The surface that this nanobody covers on its target, a bacterial DUF2173 domain-containing protein, runs from the end of an N-terminal helix and the loop after it to a second loop that leads from a strand into a helix. It offers exposed backbone groups, a hydrophobic patch and several charged side chains.

The target sequence is: MGLIRDLMAQPGVLAAGEYSYRGDRFSYEGNLTREMARMASIMCRATHMGVHMECDILGVFCPGCGLVPSRGWAVRGPRFSVCVMANFFCILENRDGVMNAVLKCMHESLDEVAIDMV

The starting nanobody sequence is: QWQLVESGGGLVQAGGSLRLSCTASGFTFSPFKMGWYRQTAGNEREWVAFINSRGDTFYADSVKGRFTISRDNAKNTVYLQMNSLKPEDTAVYYCATSMVDRDGYKEYWGQGTPVTVSS

A model of the two together, with the target as the first chain:
């Protein structure tokens, strides 16, 4: 299985990477400097932990609505966007259809692997 | 100081072939995903092909089977071999890449090389 490779096959993806749940290592492919990939890994890990907690809290108000367990999050910036699912991150262009393709790719890959260690 | 320079454009009859080149200077492009785009007058720029750092290639439907992207990392050069050219392929062709570094999001574009396909 090569989620990073599959993400990098999408036309609008600049970079994709994986961080350890402990935060002590990362790997990536694409159009980032290593310094930027390290910073992205740190920031995405921290944000993912916060998003997970917030989604758990919201789930208390709608226990059957399908929000929990959270799978990930995305942020759209004015020039590029970031998607995170499990311990993988993806940097993508804001072109039509790229976000949907990335999300589909990540969902399909991660449905094949248990991701209960977040 | 990063620069991309295209070459190889020109006038060609329908059914003909051209090979475009794009050479990078000021950086080594081997770890980067590189792309070709084209633009006709009055229209938005259209993606044509990209090649990732591993050499995997991807194409827009309109050019699949006719165009081939390749890279030569030793020469810091990306190629676009265009075969079975049609008048609708007439455009200015650009090579490009985007990245994120400490200074932010960056796009790098060549000056463009015009291609005219006559009927």
């Amino acid at each position: 299985m090569g989620l990073i490779r599959d993400l990098m096959a999408q036309p609008g993806v600049l970079a994709a990477g994986e961080y350890s749940y402990r935060g002590d290592r990362f790997s990536y492919e694409g159009n980032l400097t290593r310094e930027m990939a390290r910073m992205a890994s740190i920031m995405c890990r921290a944000t993912h932990m916060g998003v997970h907690m917030e989604c758990d809290i919201l789930g208390v108000f709608c226990p059957g609505c399908g929000l929990v367990p959270s799978r990930g999050w995305a942020v759209r910036g004015p020039r590029f966007s970031v998607c995170v699912m499990a311990n993988f991150f993806c940097i993508l262009e804001n072109r039509d259809g790229v976000m949907n393709a990335v999300l589909k790719c990540m969902h399909e890959s991660l449905d094949e692997v248990a991701i209960d260690m977040v | 100081q990063w620069q991309l320079v295209e070459s190889g454009g020109g006038l060609v009859q329908a059914g003909g072939s051209l090979r475009l080149s794009c050479t990078a200077s000021g950086f080594t492009f081997s770890p980067f995903k590189m792309g070709w785009y084209r633009q006709t007058a009055g229209n938005e720029r259209e993606w044509v092909a990209f090649i990732n750092s591993r050499g995997d290639t991807f194409y827009a439907d309109s050019v699949k089977g006719r165009f081939t992207i390749s890279r030569d990392n030793a020469k810091n050069t990306v190629y676009l071999q265009m075969n079975s050219l049609k008048p609708e392929d007439t455009a200015v062709y650009y090579c490009a890449t985007s990245m994120v570094d400490r200074d932010g999001y960056k796009e790098y574009w060549g000056q463009g090389t015009p291609v005219t396909v006559s009927s």

All structures and outcomes here come from calculation, and none has been measured in the laboratory. Residues are numbered sequentially along each chain, without an antibody numbering scheme. Each mutant is compared with its parent, the best design up to that point, and its substitutions are carried forward only if it comes out ahead.

F58N, in CDR2, comes out behind in the prediction. The parent's Phe58 rests against target Ala9, a nonpolar contact that a small amide may replace poorly. The mutant cannot be placed reliably on the target, so its own contacts are unknown.

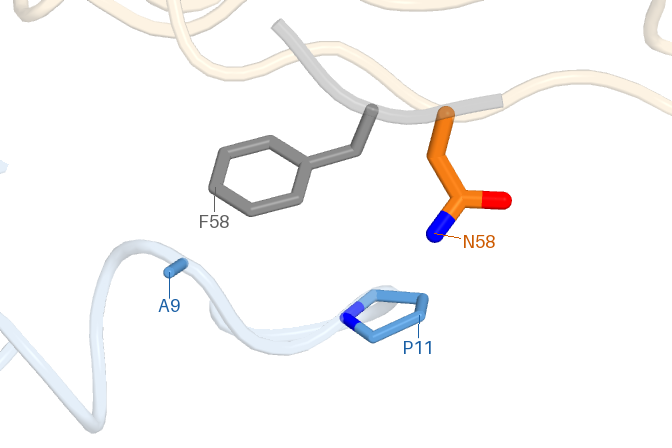
F58N is shown with target Ala9 and Pro11, with the old side chain in gray, the new one in orange and target residues in blue. In every panel, a dashed line is a polar contact in that particular model; a bond that most other predictions lack is treated as absent in the text.

S53K is computed to be strongly unfavorable. Ser53 of CDR2 only grazes target Glu29. Lysine might seem a natural partner for that carboxylate, but no dependable model of the complex emerges, perhaps because the longer side chain lacks room.

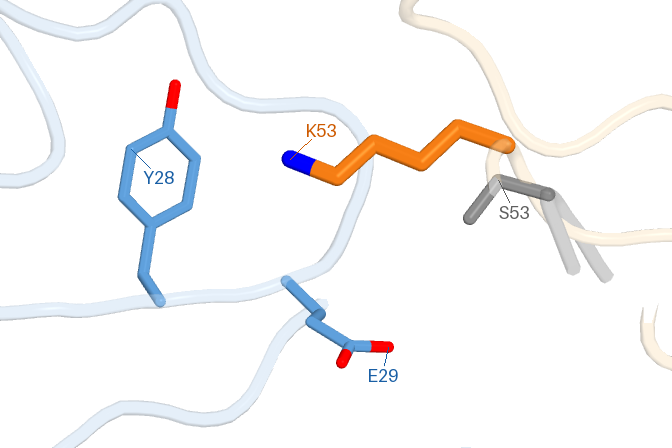
S53K is shown with target Tyr28 and Glu29.

V100L and D101S, made together in CDR3, come out ahead in the prediction. Val100 touches target Leu32 and Phe80, whereas Leu100 lies against Leu14, Leu32 and Met36 and extends its main-chain hydrogen bonding from target Asn31 to Thr33 as well. Ser101 settles against Thr33, which the aspartate only brushed. A closer fit of CDR3 plausibly outweighs the hydrogen bonds that binder Lys33 loses to target Met8 and Gln10, although neither substitution can be credited alone. This mutant becomes the parent.

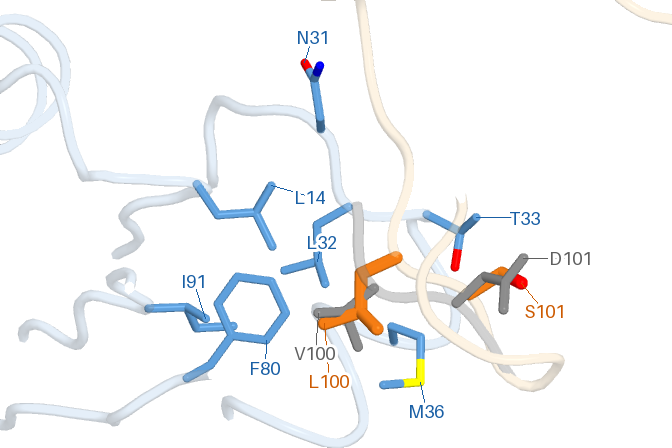
V100L and D101S are shown with target Leu14, Asn31, Leu32, Thr33, Met36 and Phe80.

S101M is computed to be unfavorable. Methionine meets target Thr33 just as serine does, and binder Tyr105 gains a contact with target Leu14, so the contacts do not explain the setback.

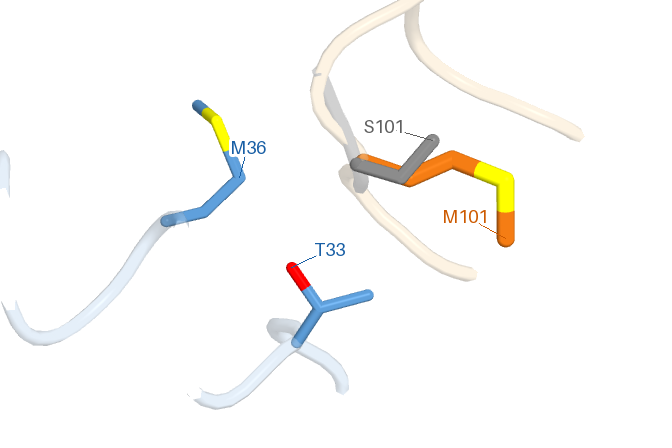
S101M is shown with target Thr33 and Met36.

With T97L and L100H, the mutant falls far behind in the prediction and has no trustworthy binding geometry. Leucine cannot make the side-chain hydrogen bond from binder Thr97 to target Asn31, and histidine brings a polar ring to the target's Leu14, Leu32 and Met36. Either change could be responsible.

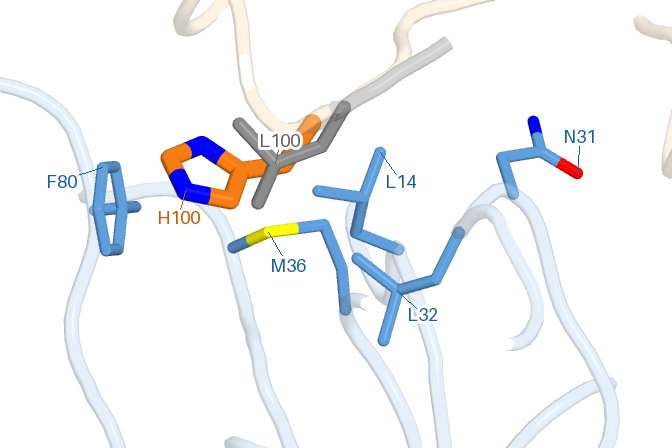
L100H is shown with target Leu14, Asn31, Leu32, Met36 and Phe80.

The CDR3 pair S98N and Y105E is computed to be unfavorable. Asn98 adds a hydrogen bond to target Asn31, while Glu105 forms a salt bridge with target Arg79, against which the tyrosine lay. However, the new carboxylate also approaches target Glu93. That repulsion, or the loss of the aromatic ring, may outweigh the added polar contacts.

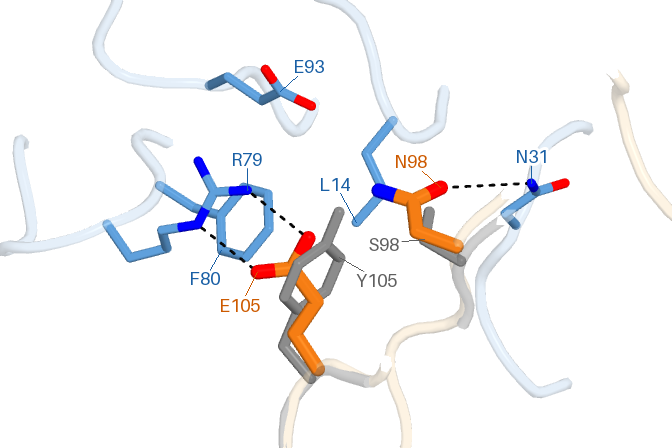
S98N and Y105E are shown with target Asn31, Arg79, Phe80 and Glu93.

R54K comes out about level in the prediction, and the parent keeps its arginine. Lysine preserves the salt bridge from CDR2 to target Glu29, while giving up both the packing and the like-charge encounter with target Arg5. Either cation appears to serve.

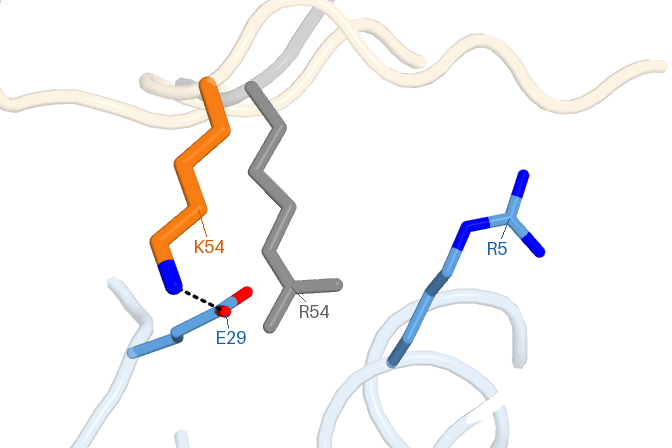
R54K is shown with target Arg5 and Glu29.

S101I comes out behind in the prediction. Isoleucine retains the contact with target Thr33, but binder Met99 loses target Leu32 and Thr33, and binder Leu100 trades target Leu14 for Phe80. The branched side chain may disturb how its neighbors sit.

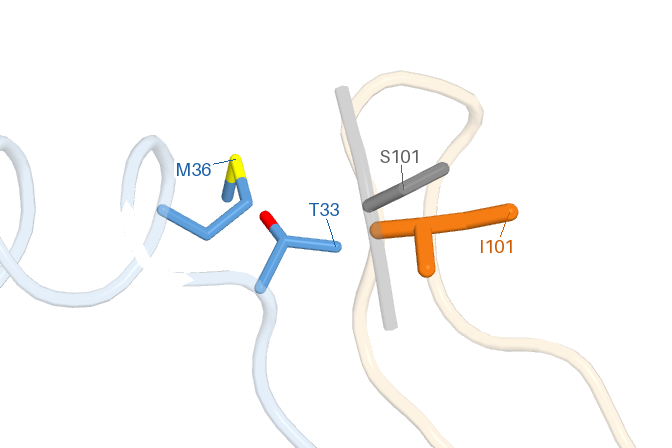
S101I is shown with target Thr33 and Met36.

Combining D56N with M99D is computed to be highly unfavorable, and the mutant's placement is uncertain. The first substitution removes the charge that pairs with target Arg5. The second puts a carboxylate where methionine lay along target Asn31, Leu32 and Thr33. Both are plausible costs, but they cannot be separated here.

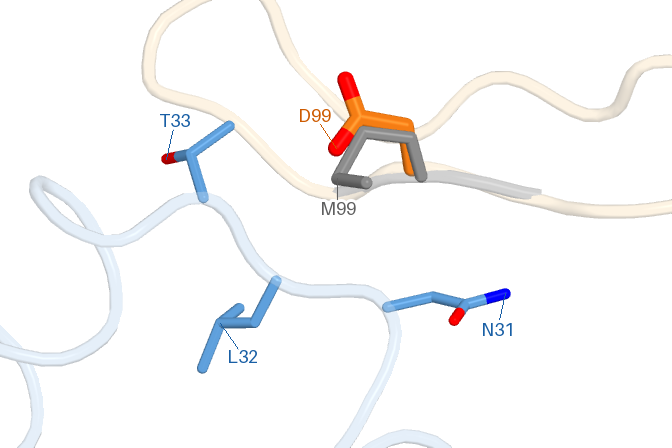
M99D is shown with target Asn31, Leu32 and Thr33.

F50W with S101H comes out far behind in the prediction. In the parent, Phe50 of CDR2 rests on target Pro11 and Ser101 on target Thr33. Both replacements are larger, which suggests crowding, though there is no reliable structure to confirm it.

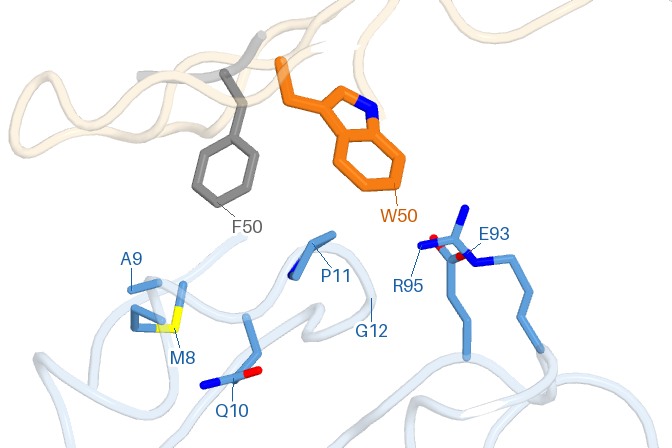
F50W is shown with the target segment from Met8 to Gly12, and with Glu93 and Arg95.

F58W and S98R together are computed to be unfavorable. Trp58 keeps the contact with target Ala9 and reaches Arg5, while Arg98 adds a salt bridge to target Glu93, a hydrogen bond to the Pro11 backbone and packing against Leu14. Binder Asp56, however, now lies near the like charge of target Glu29. This, or the cost of fitting in bulky side chains, may more than offset the gains.

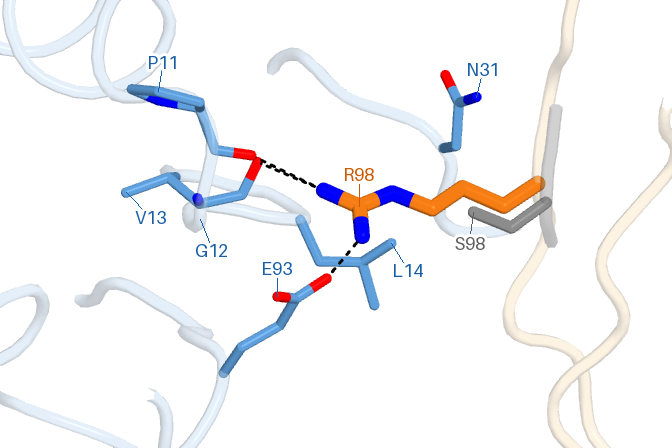
S98R is shown with target Pro11, Leu14, Asn31 and Glu93.

F58N, now made in the parent carrying Leu100 and Ser101, comes out ahead in the prediction and is carried forward. Residue 58 shifts its contact from target Ala9 to Pro11, and binder Lys33 recovers its hydrogen bond to the backbone of target Gln10. Since the same substitution fell behind in the starting design, its effect seems to depend on how the rest of the nanobody is seated.

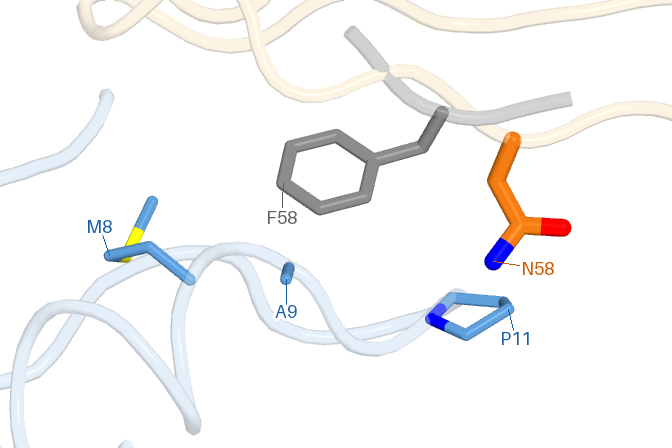
F58N is shown with target Met8, Ala9 and Pro11.

E107Y is computed to be strongly unfavorable. Glu107 of CDR3 forms a salt bridge with target Arg79 in this parent, whereas tyrosine finds no lasting partner. Binder Lys33 also loses target Gln10, and binder Phe50 loses target Ala9 and Gln10, suggesting that the ion pair helps orient the wider interface.

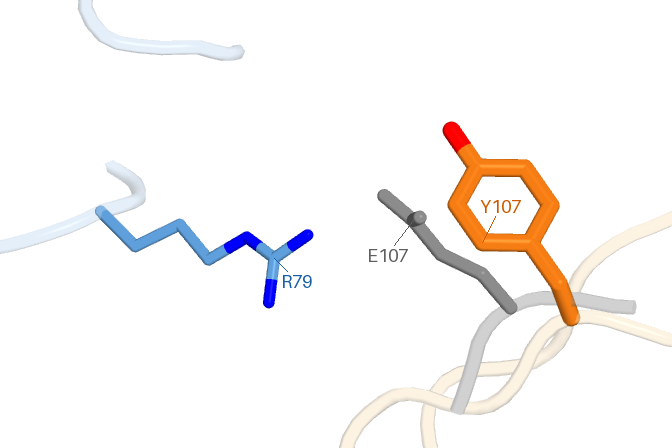
E107Y is shown with target Arg79.

The mutant bearing K33N and R102D comes out behind in the prediction. In CDR1, the shorter Asn33 keeps the main-chain bond to target Asn31 but loses lysine's bonds to the Gln10 and Val13 backbone. In CDR3, Asp102 forfeits the salt bridge with target Glu35 and only skims Met36. Binder Phe50 also loses its packing, so several losses may contribute.

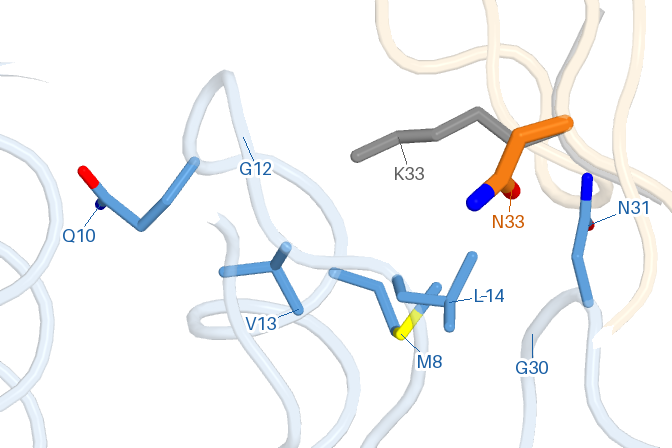
K33N is shown with target Met8, Gln10, Val13 and Asn31.

L100Y is computed to be unfavorable. Tyrosine keeps leucine's hydrophobic partners and its backbone bonds to target Asn31 and Thr33, so the local contacts offer no explanation. Farther away, binder Asp56 loses its salt bridge to target Arg5, possibly because the larger ring shifts the nanobody.

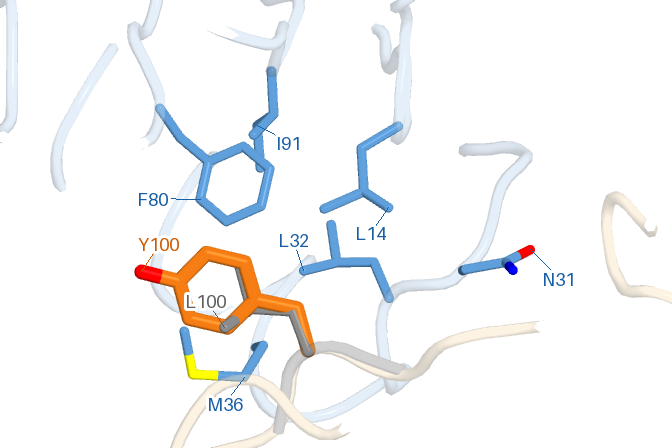
L100Y is shown with target Leu14, Asn31, Leu32, Met36 and Phe80.

M99Y comes out behind in the prediction. Tyrosine still touches target Asn31 and Thr33 but no longer Leu32. A flexible methionine probably follows this loop more closely than a rigid ring can.

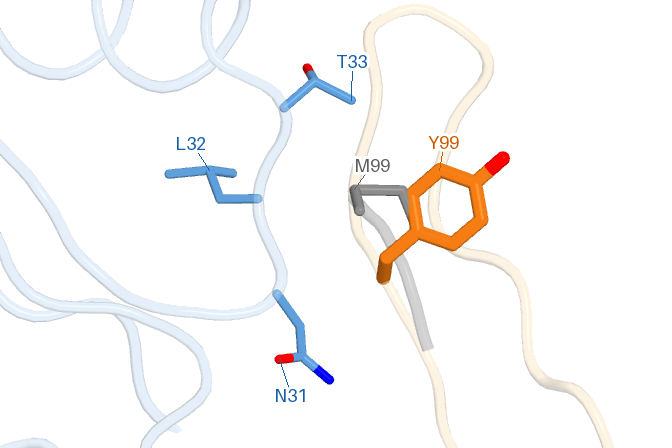
M99Y is shown with target Asn31, Leu32 and Thr33.

N52T, in CDR2, is computed to be strongly favorable and is kept. Asparagine's hydrogen bond to the backbone of target Met8 gives way to packing of threonine against that residue. Around it, binder Lys33 gains packing against Met8, binder Asp56 does so against target Arg5, and binder Asn58 hydrogen-bonds to the backbone of target Ala9. The compact threonine may let this whole region settle closer to the helix.

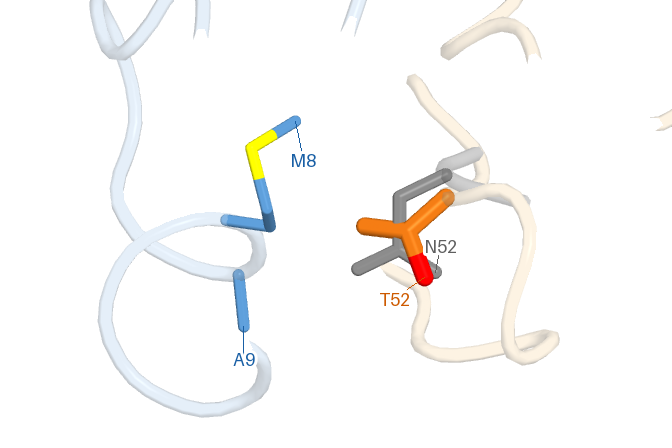
N52T is shown with target Met8 and Ala9.

K33E with Y105I falls far behind in the prediction and yields no credible complex. The parent's Lys33 donates hydrogen bonds to the backbone carbonyls of target Met8, Gln10 and Val13, which a carboxylate would be expected to repel. Isoleucine also removes the ring that lies against target Arg79 and Phe80, so the loss cannot be assigned to the charge reversal alone.

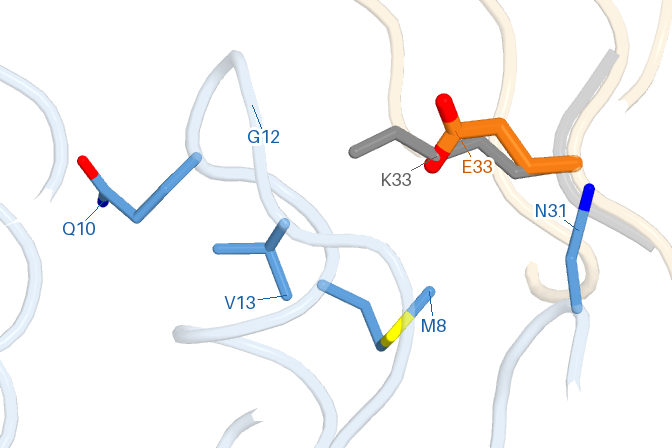
K33E, laid onto the parent's pose, is shown with target Met8, Gln10, Val13 and Asn31.

The best design of the series carries N52T, F58N, V100L and D101S. It comes out far ahead of the starting nanobody in the prediction, and its interface is modelled with confidence.

Its sequence is: QWQLVESGGGLVQAGGSLRLSCTASGFTFSPFKMGWYRQTAGNEREWVAFITSRGDTNYADSVKGRFTISRDNAKNTVYLQMNSLKPEDTAVYYCATSMLSRDGYKEYWGQGTPVTVSS

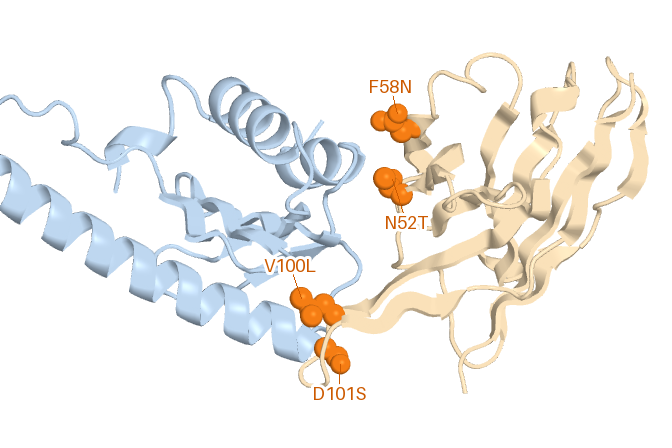
The whole final complex is shown with the target in pale blue, the binder in pale orange and the side chains that differ from the start as orange spheres.

Against this target, the predictions favor a CDR3 that pairs its backbone with target Asn31 and Thr33 and places leucine at position 100 against target Leu14, Leu32 and Met36. Flexible methionine at 99 and small serine at 101 suit the flanking positions. Toward the N-terminal helix and its loop, they favor compact threonine at binder position 52 and, once Leu100 and Ser101 are present, asparagine at 58.

The favored designs also keep Lys33 as a donor to target carbonyls, Thr97 as a partner for target Asn31, and aromatic rings at 50 and 105, although these positions were changed only in double mutants. Their charges complement the target's: arginine or lysine at 54 for Glu29, aspartate at 56 for Arg5, and arginine at 102 for Glu35. Binder Glu107 appears worth retaining, even though its bridge to target Arg79 is not seen in every model. The predictions argue against lysine at 53, tyrosine at 99, 100 or 107, and bulky residues at 101, and they reward a close fit more consistently than added side-chain size.